# Substitutions in a minibinder against a Bacillales acetyltransferase

The target was an acetyltransferase from Bacillales.

Target sequence: MLIDTNEKLIRTERLFMRKPSIEDIDEFYEIVKNNEVDKWLAVSRGMSREEAEQYVGKLIEHWNQNGFGVWLVFNTTTGEMMGHCGLRYIDGTKDVEIMYLLDLKFWGNGYATEAAQAAIQYAFHTMKINRLIARIRSANDKSKNVLEKSGFKYTQDVNHEGHQLSYYECKEFIIR

Starting binder sequence: MIVDMDVEVRLLEDDDGKYYQFLIYGTDEDGNITFVFVFYDAEEITSEEDFDAAEAEAVAKFEALQ

Predicted complex (target, then binder):
């Protein structure tokens, strides 16, 4: 097991983002027990406590195995956990995807876009990759808006195990 | 204390049209990274003077958070 020595934060105007730990499970569970968390599926119910524990464990393991992953997102003023946002490998590939979910009460304020933009720039500048993927259910207009405002462009629709997903791609492009 | 700072500009497009993203980012001596984004509709930035003013505003915003 690698000891995680990275206590470094990502800050934005209104947010800070840090790696998840086991101590975060209960607070994370309060967010996801009433929200959808499946990266490809709209789940009409939230997660159980056991599902949240397993999910956080997978996020931690991804960090341990790969040196990057999904951050927990906090409001800089209040310190309140708002959800999660970050990066992960798409299983069976070397492609990196962005994923995010904030508690419903924080929607409509640009927070998800702000977190996503920070994750994108971390991928480009720290991880030195030049392309990111996002996958959302095709009917998910809220996530589409976040992706487009973060510089993602639609590429294709895919039917995956009965679910209609829209793929998006973001490439680094700097004009000055 | 910020030990490394840079400025980047990207041209993006959403359903409302094209816009510029001014990104200011820096790393402090503990390795913490700060990202600040400032956005302008493309029609707001039509000259080099407009780019310079927008960049200065973004840098000022970044510095105010330190």
């Amino acid at each position: 097991m690698l000891i995680d020595t990275n206590e470094k934060l990502i800050r934005t105007e209104r947010l800070f983002m840090r790696k998840p730990s086991i101590e975060d499970i209960d607070e994370f569970y309060e967010i996801v027990k009433n929200n959808e968390v499946d990266k490809w599926l709209a789940v009409s119910r939230g997660m159980s406590r056991e599902e949240a524990e397993q999910y956080v464990g997978k996020l931690i393991e991804h960090w341990n195995q790969n040196g990057f992953g999904v951050w927990l997102v906090f409001n800089t003023t209040t310190g309140e956990m708002m959800g999660h946002c970050g990066l992960r490998y798409i299983d069976g590939t070397k492609d990196v995807e962005i994923m995010y979910l904030l508690d419903l009460k924080f929607w409509g304020n640009g927070y998800a876009t702000e977190a996503a933009q920070a994750a994108i720039q971390y991928a480009f500048h720290t991880m030195k990759i030049n392309r990111l993927i996002a996958r959302i259910r095709s009917a998910n207009d809220k996530s589409k808006n976040v992706l487009e405002k973060s510089g993602f462009k639609y590429t294709q629709d895919v039917n995956h195990e009965g679910h209609q997903l829209s793929y998006y791609e973001c490439k680094e492009f700097i004009i000055r | 204390m910020i030990v490394d700072m840079d400025v980047e500009v990207r041209l993006l497009e959403d359903d409302d049209g094209k816009y510029y993203q001014f990104l200011i980012y820096g790393t402090d001596e503990d390795g913490n990274i700060t990202f600040v984004f400032v956005f302008y509709d493309a029609e707001e930035i039509t000259s080099e003077e407009d780019f310079d003013a927008a960049e200065a505003e973004a840098v000022a915003k970044f510095e105010a958070l330190q």

All structures and effects described here were computed, not measured in an experiment.

## Candidate 1

The binder received two substitutions, I to V at position 33 and F to V at position 35. Both original residues lay on its third strand and made backbone hydrogen bonds to the target. I33 also touched target Y122, while F35 contacted target I10, A118, Q121 and Y122.

The prediction flagged a possible affinity gain, and this candidate replaced the starting design as the baseline. Both valines kept the backbone bonds, with V33 against target I10 and Y122, and V35 against A118. Compact, strand-favoring side chains may have let the binder settle closer.

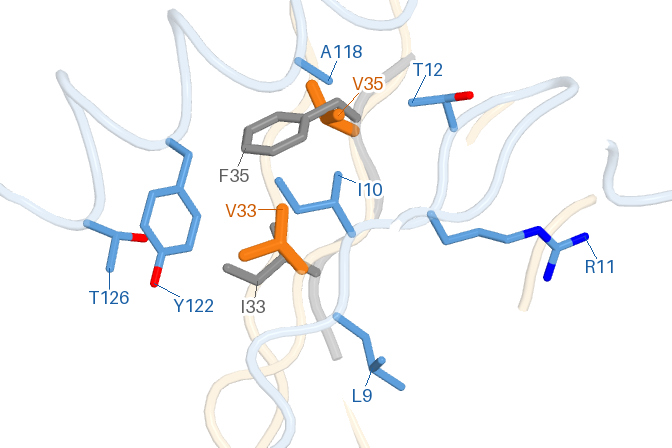
Valine substitutions at 33 and 35, with old side chains gray, new ones orange, and target residues, including I10, A118 and Y122, blue. Dashes in these pictures mark polar contacts in a single prediction; the text goes by what most predictions agree on, which may be fewer bonds.

## Candidate 2

Next came Y to F at position 19, L to S at 23 and F to W at 51. Y19 had hydrogen-bonded to the backbone of target K149, L23 had touched target Q121 and H125, and F51, on the binder's helix, had met target R176.

As a result, predicted affinity increased, and all three joined the baseline. F19 and S23 made only glancing contacts, while W51 lay against target R176, whose flat, charged group may suit a larger ring. Binder R10 gained a hydrogen bond to target S150, and binder D52 lost its salt bridge. No single substitution could be credited.

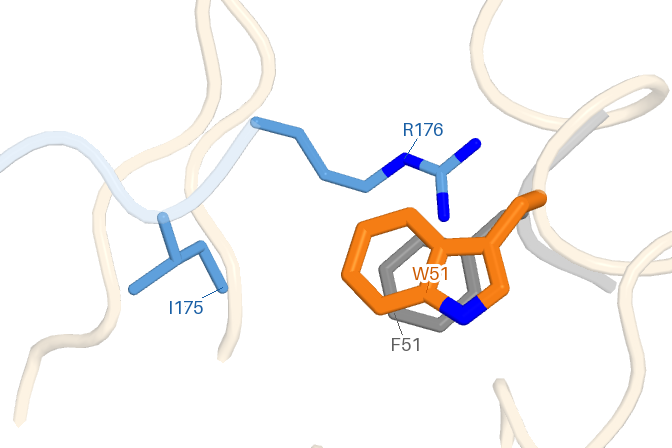
F to W at position 51, beside target I175 and R176.

## Candidate 3

This candidate combined E to M at position 8, V to M at 33 and E to R at 48. E8 had hydrogen-bonded to target H125, V33 had touched target I10 and Y122, and E48 had formed a salt bridge with target R176.

The prediction: a worse binder. M8 lost the hydrogen bond, M33 additionally reached target Q121, and R48 found no lasting partner. Replacing an acid with a base near the target's arginine plausibly contributed.

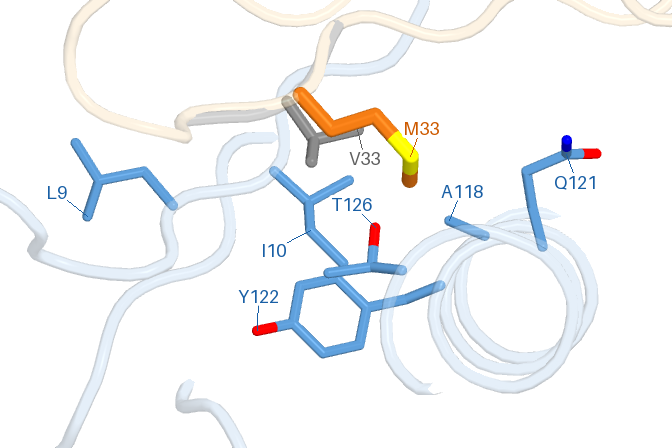
V to M at position 33, beside target I10, Q121 and Y122.

## Candidate 4

The substitutions were L to Y at position 12, which rested on target S150, and E to Q at 48, which paired with target R176.

The binder bearing them was predicted to stick less well than the baseline. Y12 extended to target G151, but binder R10 lost its bond to target S150, and neutral Q48 could not maintain the salt bridge. Either loss could have mattered.

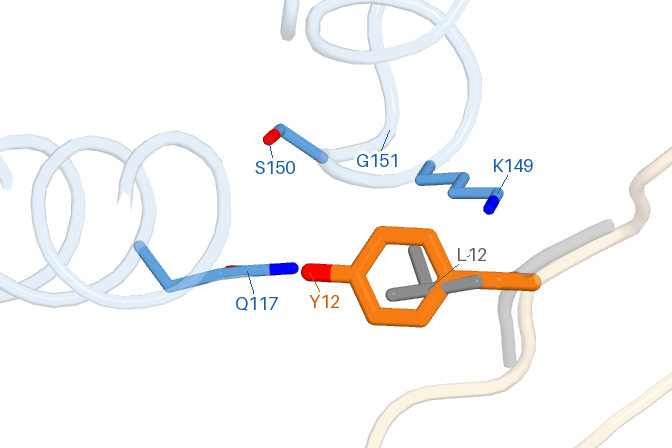
L to Y at position 12, beside target K149, S150 and G151.

## Candidate 5

V to P at position 33 accompanied W to L at 51. V33 had paired its backbone with target L9 and R11, and W51 had leaned on target R176.

With these substitutions, the binder was expected to grip far worse. L51 still reached R176, but binder P33 and N32 both lost their hydrogen bonds to target L9. Proline has no backbone NH to donate, so disrupted strand pairing was the likeliest cause.

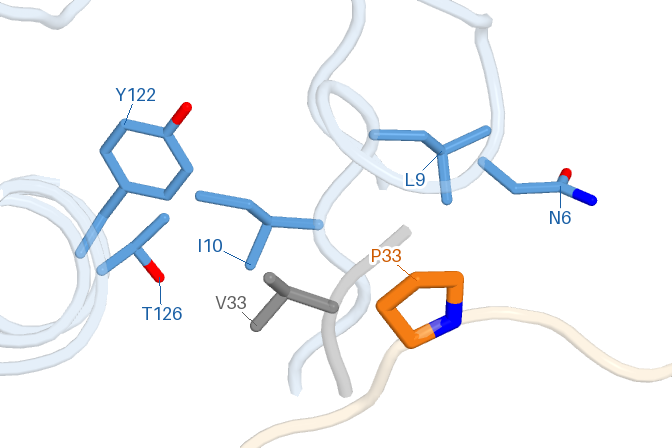
V to P at position 33, beside target L9, I10 and Y122.

## Candidate 6

Here the substitutions were R to Q at position 10, L to I at 11 and Y to D at 25. R10 had bonded to the backbone of target S150, and L11 had touched target I175. Y25, on the second strand, had covered target Q121, Y122 and H125 and hydrogen-bonded to T126.

This binder greatly underperformed the baseline in the prediction. Q10 bonded to the backbone of target F173 instead, and I11 touched target F173 and I175. D25 contacted only target H125, so losing the tyrosine's broad hold on that helix was probably costly.

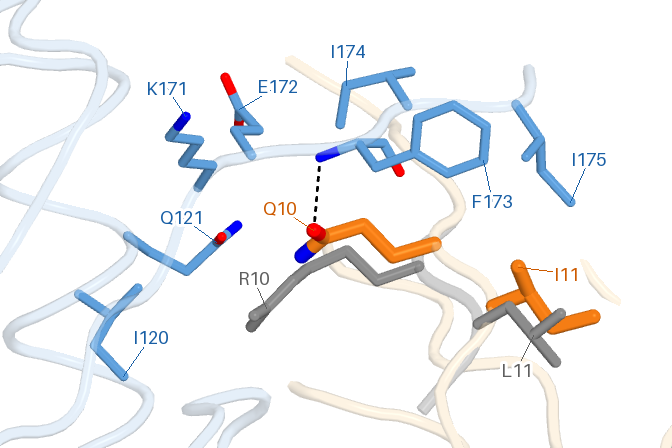
R to Q at 10 and L to I at 11, beside target F173, I174 and I175.

## Candidate 7

D to S at position 6 came with N to L at 32. D6 had hydrogen-bonded to target H125, and N32 to the backbone of target L9.

The prediction flagged the pair as possibly neutral for affinity, and the baseline stayed. S6 only grazed H125, while L32 touched L9 without bonding to it. Both hydrogen bonds appeared dispensable.

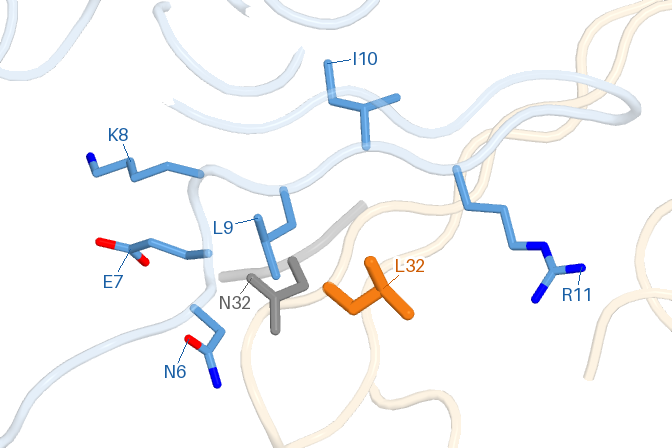
N to L at position 32, beside target K8 and L9.

## Candidate 8

This candidate carried E to N at position 8, R to M at 10 and Q to L at 21. The old residues had hydrogen-bonded to target H125, S150 and Q117, respectively.

As a result of the three, computed affinity decreased. N8 bonded to target Q121 and H125, but M10 made little contact, and L21 merely rested on target Q117. The two nonpolar side chains could not replace the lost hydrogen bonds, which may explain the decline.

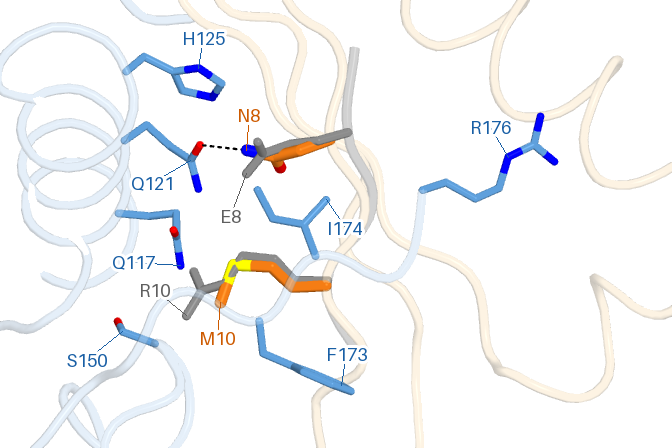
E to N at 8 and R to M at 10, beside target Q121, H125 and S150.

## Candidate 9

R to L at position 10 was paired with Y to F at 25. The original residues had hydrogen-bonded to target S150 and T126, respectively.

The computed verdict: a far worse binder. L10 lay against target I174 and F25 against Q121 and H125, but both bonds vanished, as did binder E8's contact with H125. Nonpolar packing apparently did not compensate.

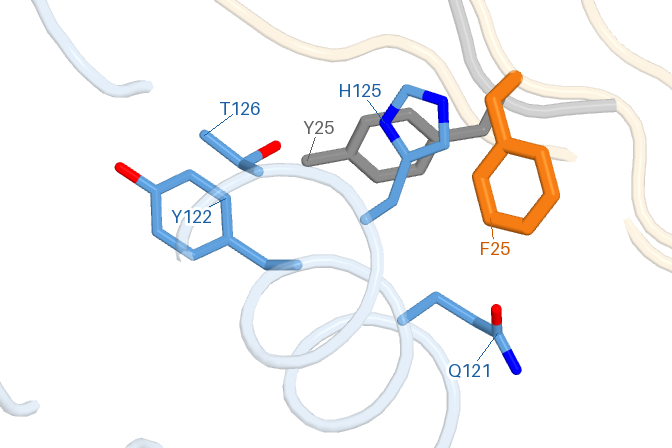
Y to F at position 25, beside target Q121, H125 and T126.

## Candidate 10

The substitutions were N to G at position 32, which contacted target L9, and F to A at 39, which touched target Q117.

The binder bearing them was predicted to stick about as well as the baseline, which was retained. G32 only brushed the target and A39 lost contact, while binder D14 picked up target K149. Neither original side chain seemed essential.

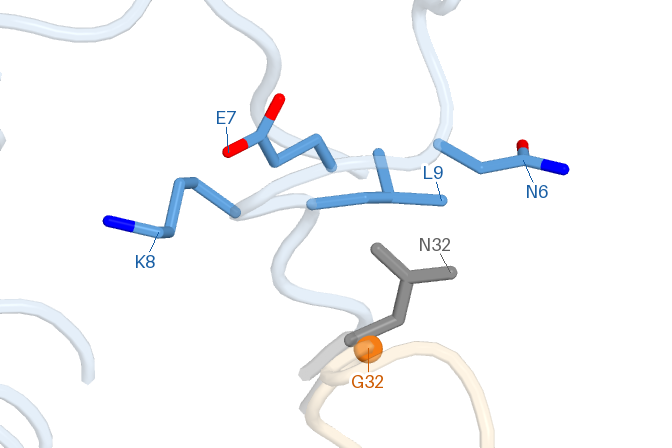
N to G at position 32, beside target N6 and L9.

## Candidate 11

Y to F at position 25 returned, alongside F to M at 37. Y25 had bonded to target T126, and F37 had spanned target Q117, A118 and Q121.

With this pair, the modelled grip was far weaker. F25 kept its packing but lacked the bond, M37 missed target Q121, and binder V35 left target A118. All three candidates lacking Y25 had fared very poorly, suggesting that its hydroxyl mattered, although it was never changed alone.

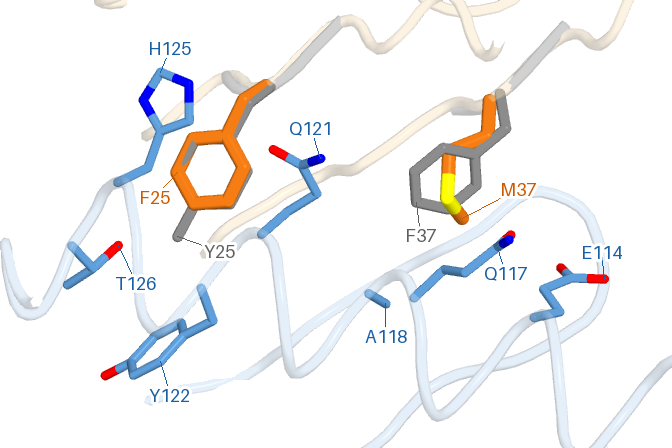
Y to F at 25 and F to M at 37, beside target A118, Q121 and T126.

## Candidate 12

Q to H at position 21 came with V to D at 35. Q21 had bonded to target Q117, while V35 had paired with target R11 and touched A118 and Q121.

This binder was predicted to underperform the baseline by a wide margin. No reliable bound arrangement emerged, so its contacts were unknown. Burying a charge beside nonpolar target A118 was a plausible obstacle.

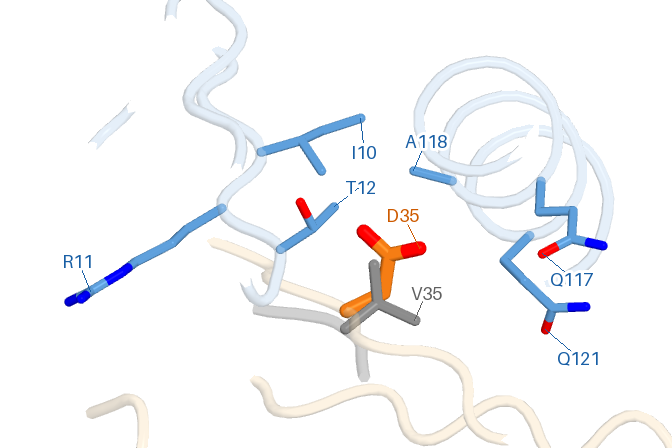
V to D at position 35, overlaid on the baseline's pose, beside target I10, A118 and Q121.

## Candidate 13

E to N at position 8 was now combined with T to S at 34. E8 had contacted target H125 and I174 while lying near target E172, another acid. T34 had skimmed target R11.

The prediction flagged a possible affinity gain, and both substitutions entered the baseline. N8 hydrogen-bonded to target Q121 and H125, while S34 remained marginal. The extra bond and reduced repulsion offered an explanation, though neither substitution was isolated. In candidate 8, the accompanying substitutions may have masked such a benefit.

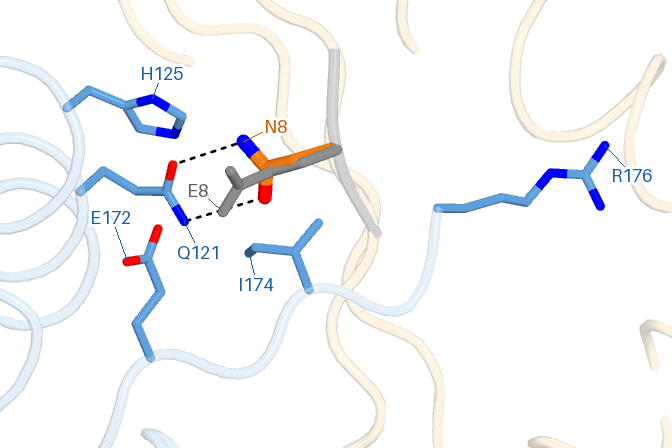
E to N at position 8, beside target Q121, H125 and E172.

## Candidate 14

The substitutions were L to V at position 12, which touched target S150, and V to I at 35, which touched target A118.

As a result, predicted affinity fell. V12 scarcely reached the target. I35 added target I10, but binder N8 and Q21 lost their bonds to target H125 and Q117. Shorter reach at 12 or extra bulk at 35 may have shifted the sheet.

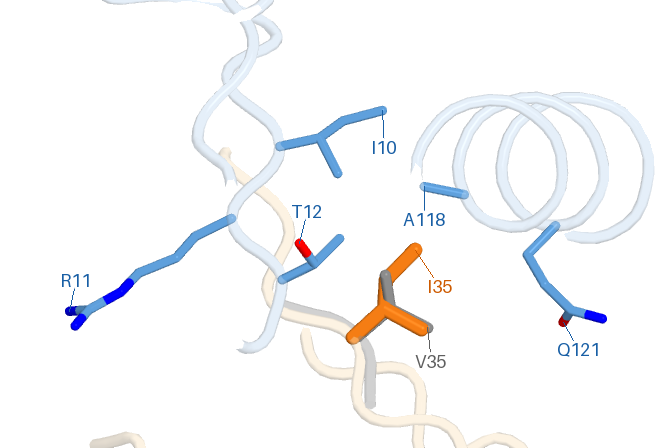
V to I at position 35, beside target I10 and A118.

## Candidate 15

This candidate combined D to E at position 6, K to E at 18 and V to L at 59. Only D6 had a steady target partner, H125.

The prediction: essentially no change in binding, so the baseline stood. E6 preserved the H125 bond and the other two made no lasting contact, which probably explained the result.

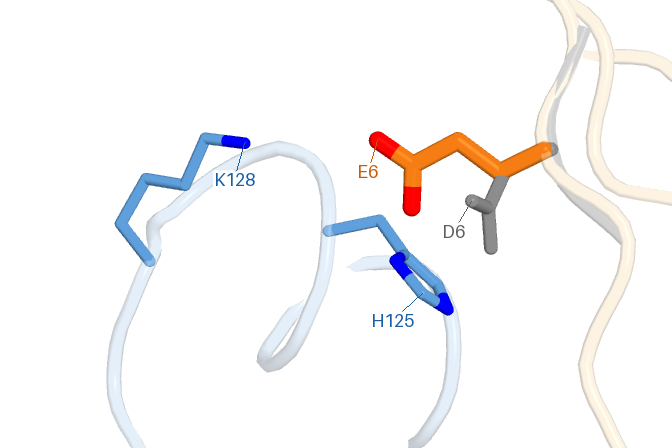
D to E at position 6, beside target H125 and K128.

## Candidate 16

M to G at position 1 and E to S at 43 altered two binder loop residues without stable target contacts.

The binder bearing them was expected to stick about as well as the baseline, and neither was kept. The new residues likewise had no steady partners, presumably leaving the interface undisturbed.

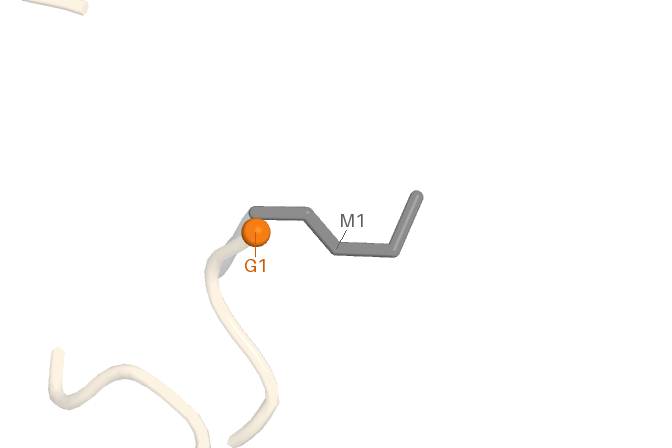
M to G at position 1, with no target residue near enough to draw.

## The best design and what the predictions favored

Candidate 13 was the best overall, predicted to bind far better than the starting design. It carried N8, F19, S23, V33, S34, V35 and W51.

Final sequence: MIVDMDVNVRLLEDDDGKFYQFSIYGTDEDGNVSVVFVFYDAEEITSEEDWDAAEAEAVAKFEALQ

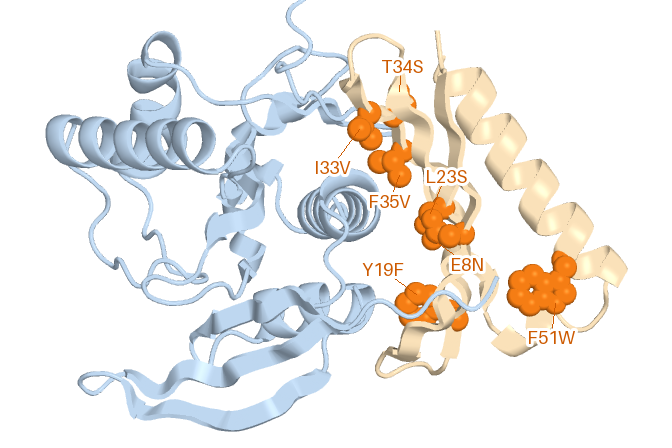
The final complex, with the target pale blue, the binder pale orange and substituted side chains as orange spheres.

The predictions favored a binder strand paired with the backbone of target L9 and R11, carrying compact valines at 33 and 35. Against the target helix, they favored tyrosine at 25, with its hydroxyl reaching T126, phenylalanine at 37 and a neutral hydrogen-bonding asparagine at 8. The best design also kept R10 and L12 against target S150, and E48 and W51 against target R176. Binder positions 6, 32 and 39 tolerated the replacements tried.

The predictions argued against proline at 33, charge or extra bulk at 35, and giving up Y25, R10 or the acid at 48. Because substitutions always came in groups, each of these preferences remained an inference.